Designing a minibinder against a Sedimenticola PqqD family chaperone

This site on the HPr-rel-A system PqqD family peptide chaperone from Sedimenticola mixes aromatic and aliphatic side chains with acidic groups and strand backbone. A binder must cover the greasy parts without leaving polar groups buried and unpaired.

The target sequence: MNLNGASLKVSHSAWSLATSGEYHWAQWNDSDEIVLYFTGSGDTFLISYFGYLLLDALKGSPKTAEDLDKLLSASDSIPHDLLPIPKEMIDSHLFHFQKLGLIEL

The starting 74-residue minibinder: SEEEEEPEEFYERMVEAIEEGRELRLFKNGKPLGTISSLEQLYEFLKFLKELRREAGPPVRISFKDENTIYIEV

Here is the predicted structure of the unmutated complex.
Amino acid sequence: MNLNGASLKVSHSAWSLATSGEYHWAQWNDSDEIVLYFTGSGDTFLISYFGYLLLDALKGSPKTAEDLDKLLSASDSIPHDLLPIPKEMIDSHLFHFQKLGLIEL
Amino acid sequence: SEEEEEPEEFYERMVEAIEEGRELRLFKNGKPLGTISSLEQLYEFLKFLKELRREAGPPVRISFKDENTIYIEV
């Protein structure tokens, strides 16, 4: 019997985009900053390009932080000289997105 | 879809306020930050937001509290 099966999944939990709304993106004027409007809360956020890549990577299917690291590391969107992606960078973005209601387990 | 203007609508609301001669009051984390009443001041505000977002790291939340008041939360 697997008495701790649920707890074994906590460290590898897959993240999903929040189902409570839709994500609308823009850039204001000449800025390279990403502006996000999330219809679920009615909030407008300014986020980093890396944050945008994380959210974009979550489209279609749930992904763990490890999945996101592998996906983004293999993509052309991250300059080669910025690899490897610091694990804390991914974890920090995911933490803040979850607190803001933009992603969920 | 055709309803995909909310981020650009936010920007347009700021411009509209200025064109109507209204003063936008800015608050950062509950404290007065300043005001915007000209396009020059709007552009300085966008530059400030870029610097703030880069310095903070996490998302910067921005909202109209009312038609003349903008809140920034970091």

Every structure here, and every gain or loss in binding, is computed rather than measured. Each candidate carries edits to the template, the best binder so far.

We begin with Glu6Phe/Lys50Asn. In the binder's first helix, Glu6 hydrogen-bonds to target His24 and touches Tyr37; in its second, Lys50 pairs with target Asp32 and touches Glu33. Under these edits, predicted binding is far worse. No reliable pose emerges, so blaming the loss of either polar partnership is only inference.

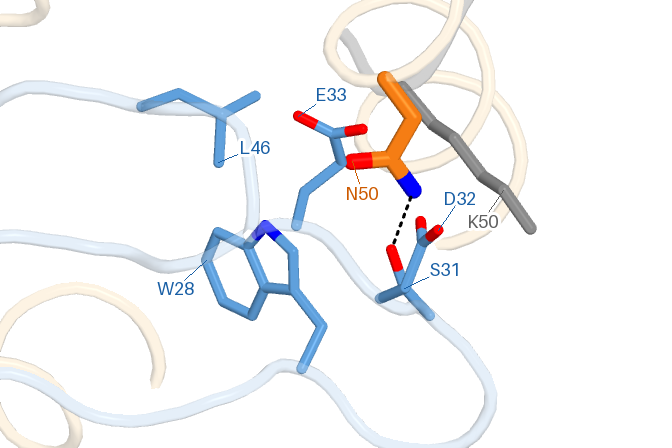
Lys50Asn near target Asp32 and Glu33, with the old side chain gray, the new one orange and target residues blue. In every panel, a dashed line is a polar contact in that particular model; the text follows the consensus of the predictions, so the two can differ.

Glu8Phe/Ile62Leu changes a glutamate lying against target Ala26 and a strand isoleucine touching target Trp28, Thr44 and Leu46. Introducing the pair increases predicted affinity, and this becomes the template. Phe8 reaches target Val35 as well as Ala26, while Leu62 keeps only the backbone hydrogen bond to target Thr44. The ring plausibly suits that nonpolar patch, though neither edit is tested alone.

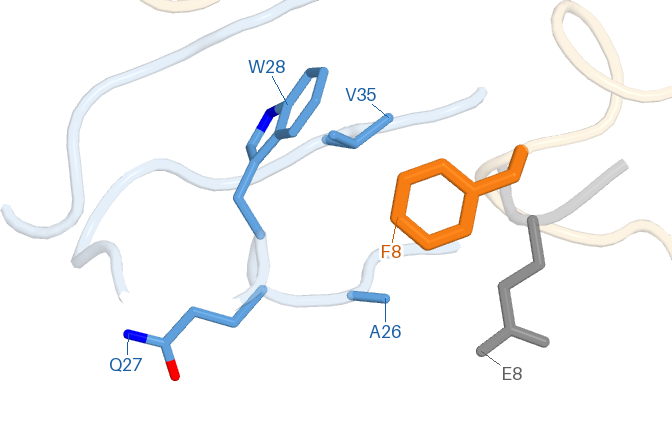
Glu8Phe beside target Ala26, Trp28 and Val35.

Val60Leu/Leu62Arg alters two strand residues whose backbones pair with target Leu46 and Thr44. Put simply, the binder is predicted to stick far less tightly. It cannot be placed with confidence; perhaps a charge is costly to bury beside the paired strands.

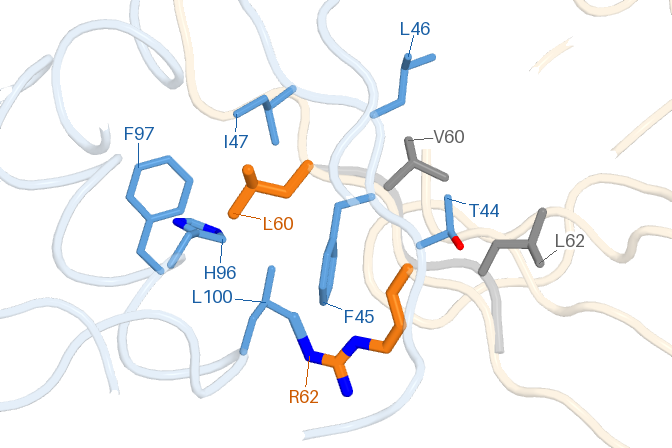
Val60Leu/Leu62Arg with target Thr44, Phe45 and Leu46.

Glu9Ile/Leu62Asn replaces a glutamate touching target Tyr37 and, again, the partner of target Thr44. This variant is expected to bind far less avidly than the template. The pose is again uncertain, and the two results suggest that binder position 62 dislikes polar side chains.

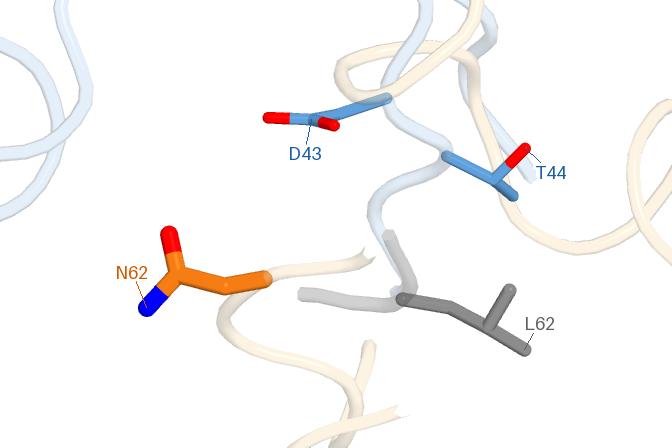
Leu62Asn, laid onto the earlier design's pose, near target Asp43 and Thr44.

Glu9Arg/Pro58Ala changes that same glutamate and a loop proline resting on target His96. After these edits, the modelled binder holds on more tightly, and it becomes the template. Arg9 only grazes target Tyr37 and Ala58 still meets target His96, so the contacts do not explain the gain.

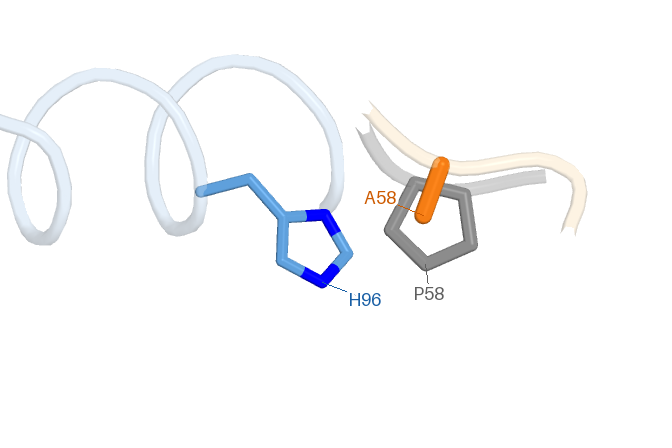
Pro58Ala beside target His96.

In Glu4Met/Val60Ala, the glutamate has no steady partner, whereas the valine lies against target Leu46. Computed binding is worse under this pair. Met4 finds no lasting contact, and Ala60 keeps the backbone bond but loses the packing, a plausible cost of trimming the side chain.

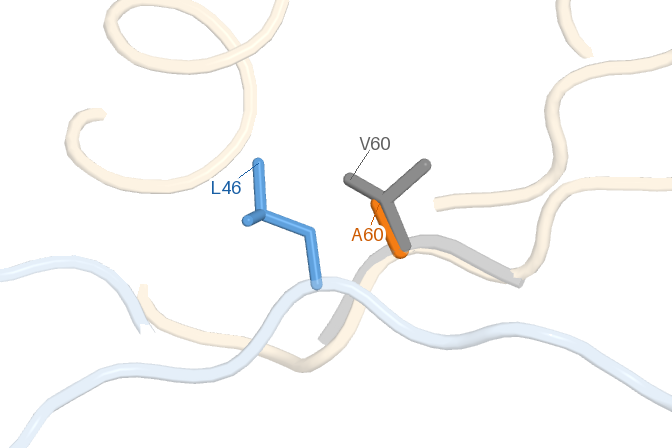
Val60Ala beside target Leu46.

Leu46Met/Arg53His edits the second helix. The binder's Leu46 touches target Trp28, while Arg53 forms a salt bridge with target Glu33 and lies along target Leu46, Ile47 and Ser48. Introducing both leaves predicted affinity about unchanged, and the template stays. Both keep their neighbours, and His53 hydrogen-bonds to the backbone of target Ser48, perhaps offsetting the lost salt bridge.

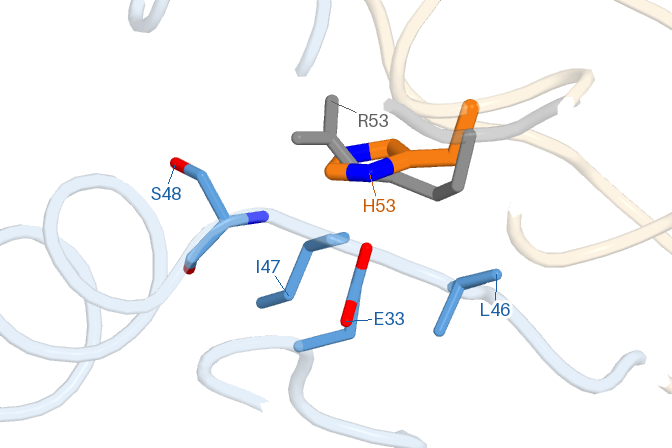
Arg53His with target Glu33, Leu46, Ile47 and Ser48.

Glu6Asn/Arg53Thr replaces the same arginine and a glutamate touching target His24 and Tyr37. The edits are expected to make the binder stick much less tightly. Asn6 loses steady contact, and Thr53 gives up the salt bridge and target Ser48. Both may be too short, and a new bridge from binder Arg54 to target Glu33 does not compensate.

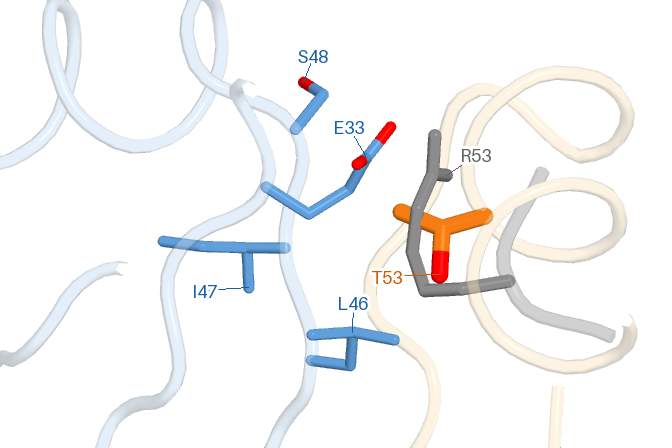
Arg53Thr with target Glu33, Leu46, Ile47 and Ser48.

Pro7Arg/Phe10Gln changes a proline nestled among target His24, Trp25, Ala26 and Val35, and a ring on target Thr44. The candidate is predicted to bind much less avidly than the template. Arg7 retains only target His24, although Gln10 adds a hydrogen bond to the backbone of target Gly42. Arginine may be too large for the proline's niche.

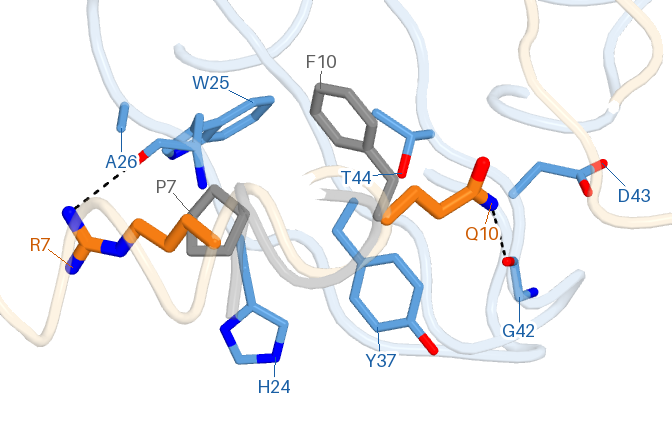
Pro7Arg/Phe10Gln with target His24, Trp25, Gly42 and Thr44.

Glu4Leu/Val60Leu/Arg61His/Leu62Phe changes the idle Glu4, both strand-pairing residues, and Arg61, which touches target Asp43, Phe45 and Leu100. Afterwards, the modelled binder holds on far more loosely. Yet the backbone bonds survive, His61 hydrogen-bonds to target Asp43, and Phe62 adds packing. Binder Leu49 and Ser63 lose contacts, but these shifts do not clearly explain the drop.

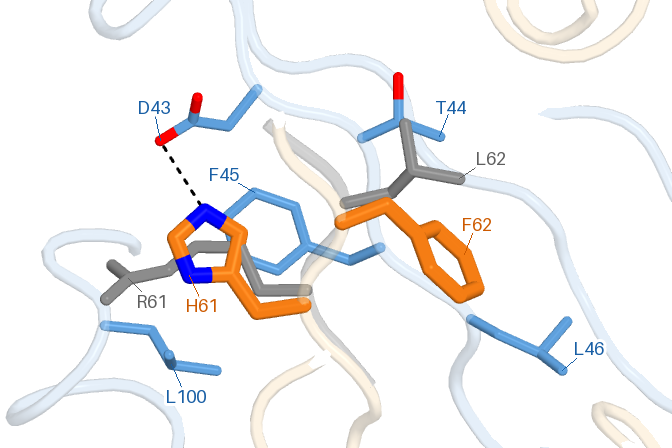
Arg61His/Leu62Phe with target Asp43, Thr44, Phe45 and Leu46.

Next comes Glu6Leu/Pro7Ala/Tyr11Phe/Leu46Lys. Binder Glu6 touches target His24 and Tyr37, Pro7 fills its niche, Tyr11 has no steady partner, and Leu46 meets target Trp28. Under these edits, predicted binding is better, giving a new template. Phe11 engages target Trp28 and Val35, while Leu6 keeps target His24, Ala7 target Trp25 and Ala26, and Lys46 target Trp28. Binder Glu3 gains a hydrogen bond to target His24. Shedding the hydroxyl and the proline ring may let the helix settle, but no single edit can take the credit.

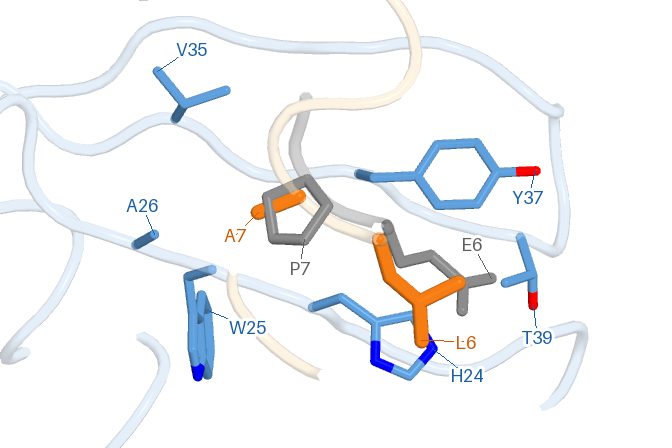
Glu6Leu/Pro7Ala with target His24, Trp25 and Ala26.

Arg9Gln/Phe10Tyr/Lys46Arg/Leu49Phe alters contacts with target Tyr37, Thr44 and, for the last two, Trp28. Introducing them decreases computed affinity. Tyr10 adds a hydrogen bond to the backbone of target Gly42, Gln9 and Arg46 keep their partners, and Phe49 lies on target Leu46 instead of Trp28. The contacts offer no clear cause.

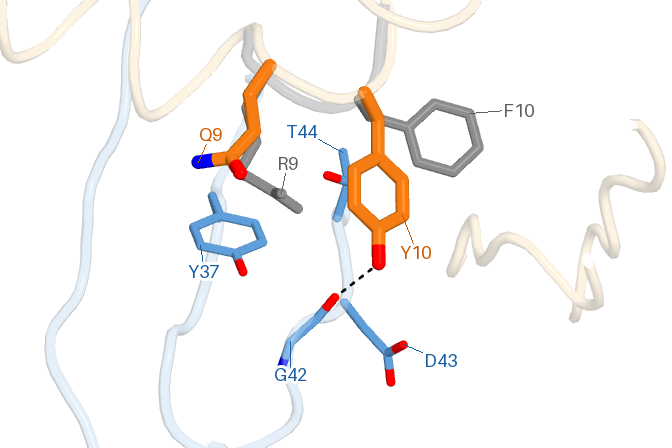
Arg9Gln/Phe10Tyr with target Tyr37, Gly42 and Thr44.

Arg9Met/Arg54Asn removes one arginine resting on target Tyr37 and another brushing target Glu33. The binder is predicted to stick much as before, so the template stays. Met9 keeps the tyrosine contact and Asn54 has no steady partner, suggesting that neither charge is essential.

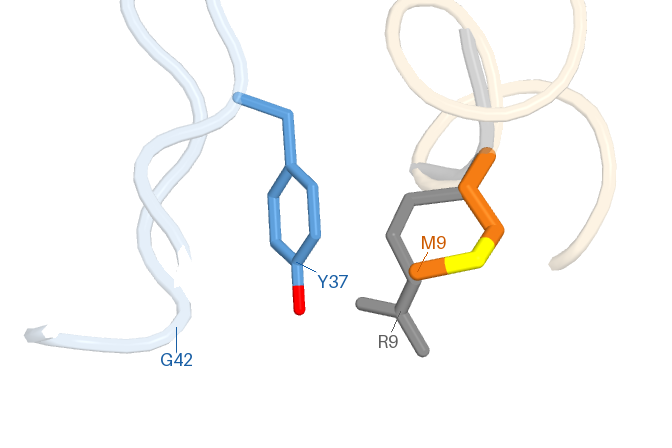
Arg9Met near target Tyr37 and Gly42.

In Glu3Asp/Ala7Met, the glutamate hydrogen-bonds to target His24 and the Trp25 backbone, and the alanine sits on target Trp25 and Ala26. This variant is predicted to bind less avidly than the template. Asp3 keeps only the histidine bond. Met7 touches more of the target, but binder Glu4, Arg9 and Phe11 lose contacts, as though its bulk displaced the helix.

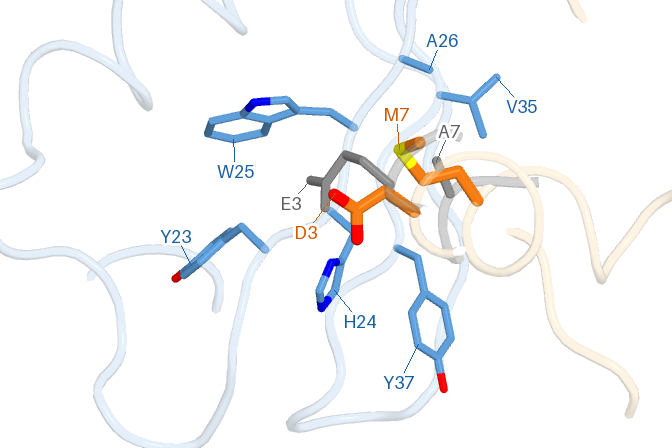
Glu3Asp/Ala7Met with target His24, Trp25, Ala26 and Val35.

Glu3His/Val60Tyr changes that glutamate again, along with the valine paired to target Leu46. After these edits, the modelled binder holds on about as tightly as the template, which is retained. His3 still hydrogen-bonds to target His24, and Tyr60 adds packing while preserving the backbone bond, so both appear to be adequate stand-ins.

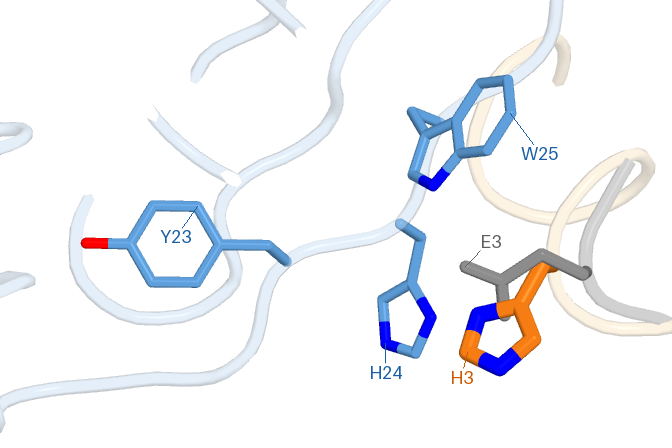
Glu3His with target Tyr23, His24 and Trp25.

Lys46Glu/Lys50Ile replaces two lysines flanking target Trp28, the latter also touching target Ser31 and Glu33. Predicted binding is essentially unaffected, and the edits are not kept. Both new residues still meet the tryptophan, suggesting that packing matters more than charge here, though binder Arg54 also gains a salt bridge to target Glu33.

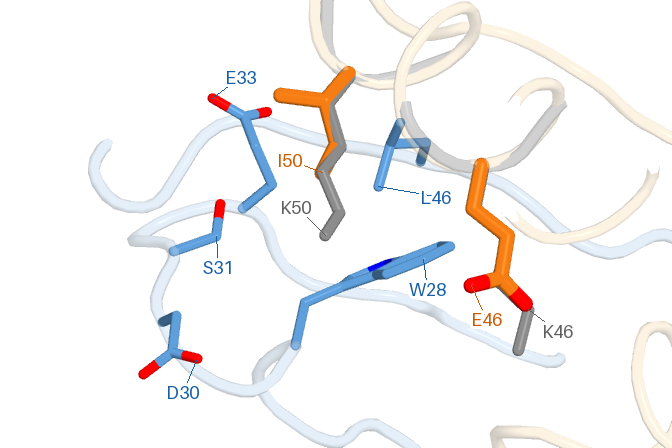
Lys46Glu/Lys50Ile with target Trp28, Ser31 and Glu33.

Leu6Phe/Ala7Lys/Arg53Glu/Pro59Ile alters the helix contacts with target His24 through Ala26, the arginine bridging to target Glu33, and a proline against target Ile47, His96, Phe97 and Leu100. Introducing these sharply decreases predicted affinity. Ile59 keeps the proline's neighbours, but Phe6 and Lys7 lose steady contact, and Glu53 sits near target Glu33. Charge repulsion and a dislodged helix may both contribute.

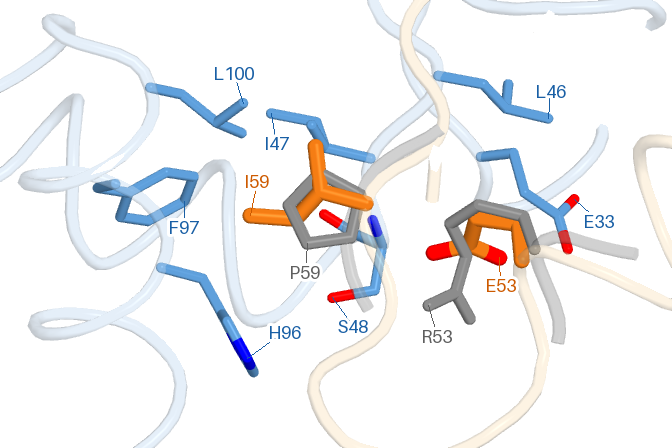
Arg53Glu/Pro59Ile with target Glu33, Ile47, His96 and Phe97.

The best design therefore carries Glu6Leu/Pro7Ala/Glu8Phe/Glu9Arg/Tyr11Phe/Leu46Lys/Pro58Ala/Ile62Leu. It is predicted to bind far better than the start, with a confidently modelled interface.

Its sequence: SEEEELAFRFFERMVEAIEEGRELRLFKNGKPLGTISSLEQLYEFKKFLKELRREAGAPVRLSFKDENTIYIEV

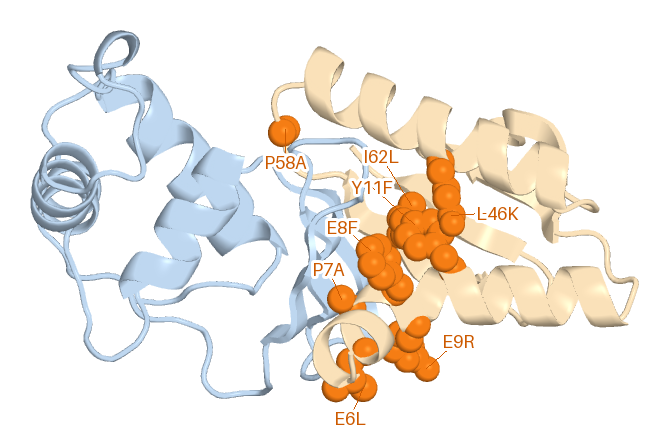
The whole final complex, with the target pale blue, the binder pale orange and side chains that differ from the start as orange spheres.

The predictions favor a first helix with a small residue at binder position 7, phenylalanines at 8 and 11 against target Trp28 and Val35, and glutamate or histidine at 3 to bond with target His24. Binder positions 46 and 50 cover target Trp28 and tolerate varied chemistry, while 53 does best with arginine or histidine beside target Glu33. The favored design also keeps binder Pro59 against the target helix and Arg61 beside target Asp43, with valine or tyrosine at 60 and leucine at 62 pairing with the target strand.

Since the edits all come in combination, the warnings are inferences too: the predictions disfavor long side chains at binder position 7, threonine or an acid at 53, alanine at 60, and polar or charged residues at 62.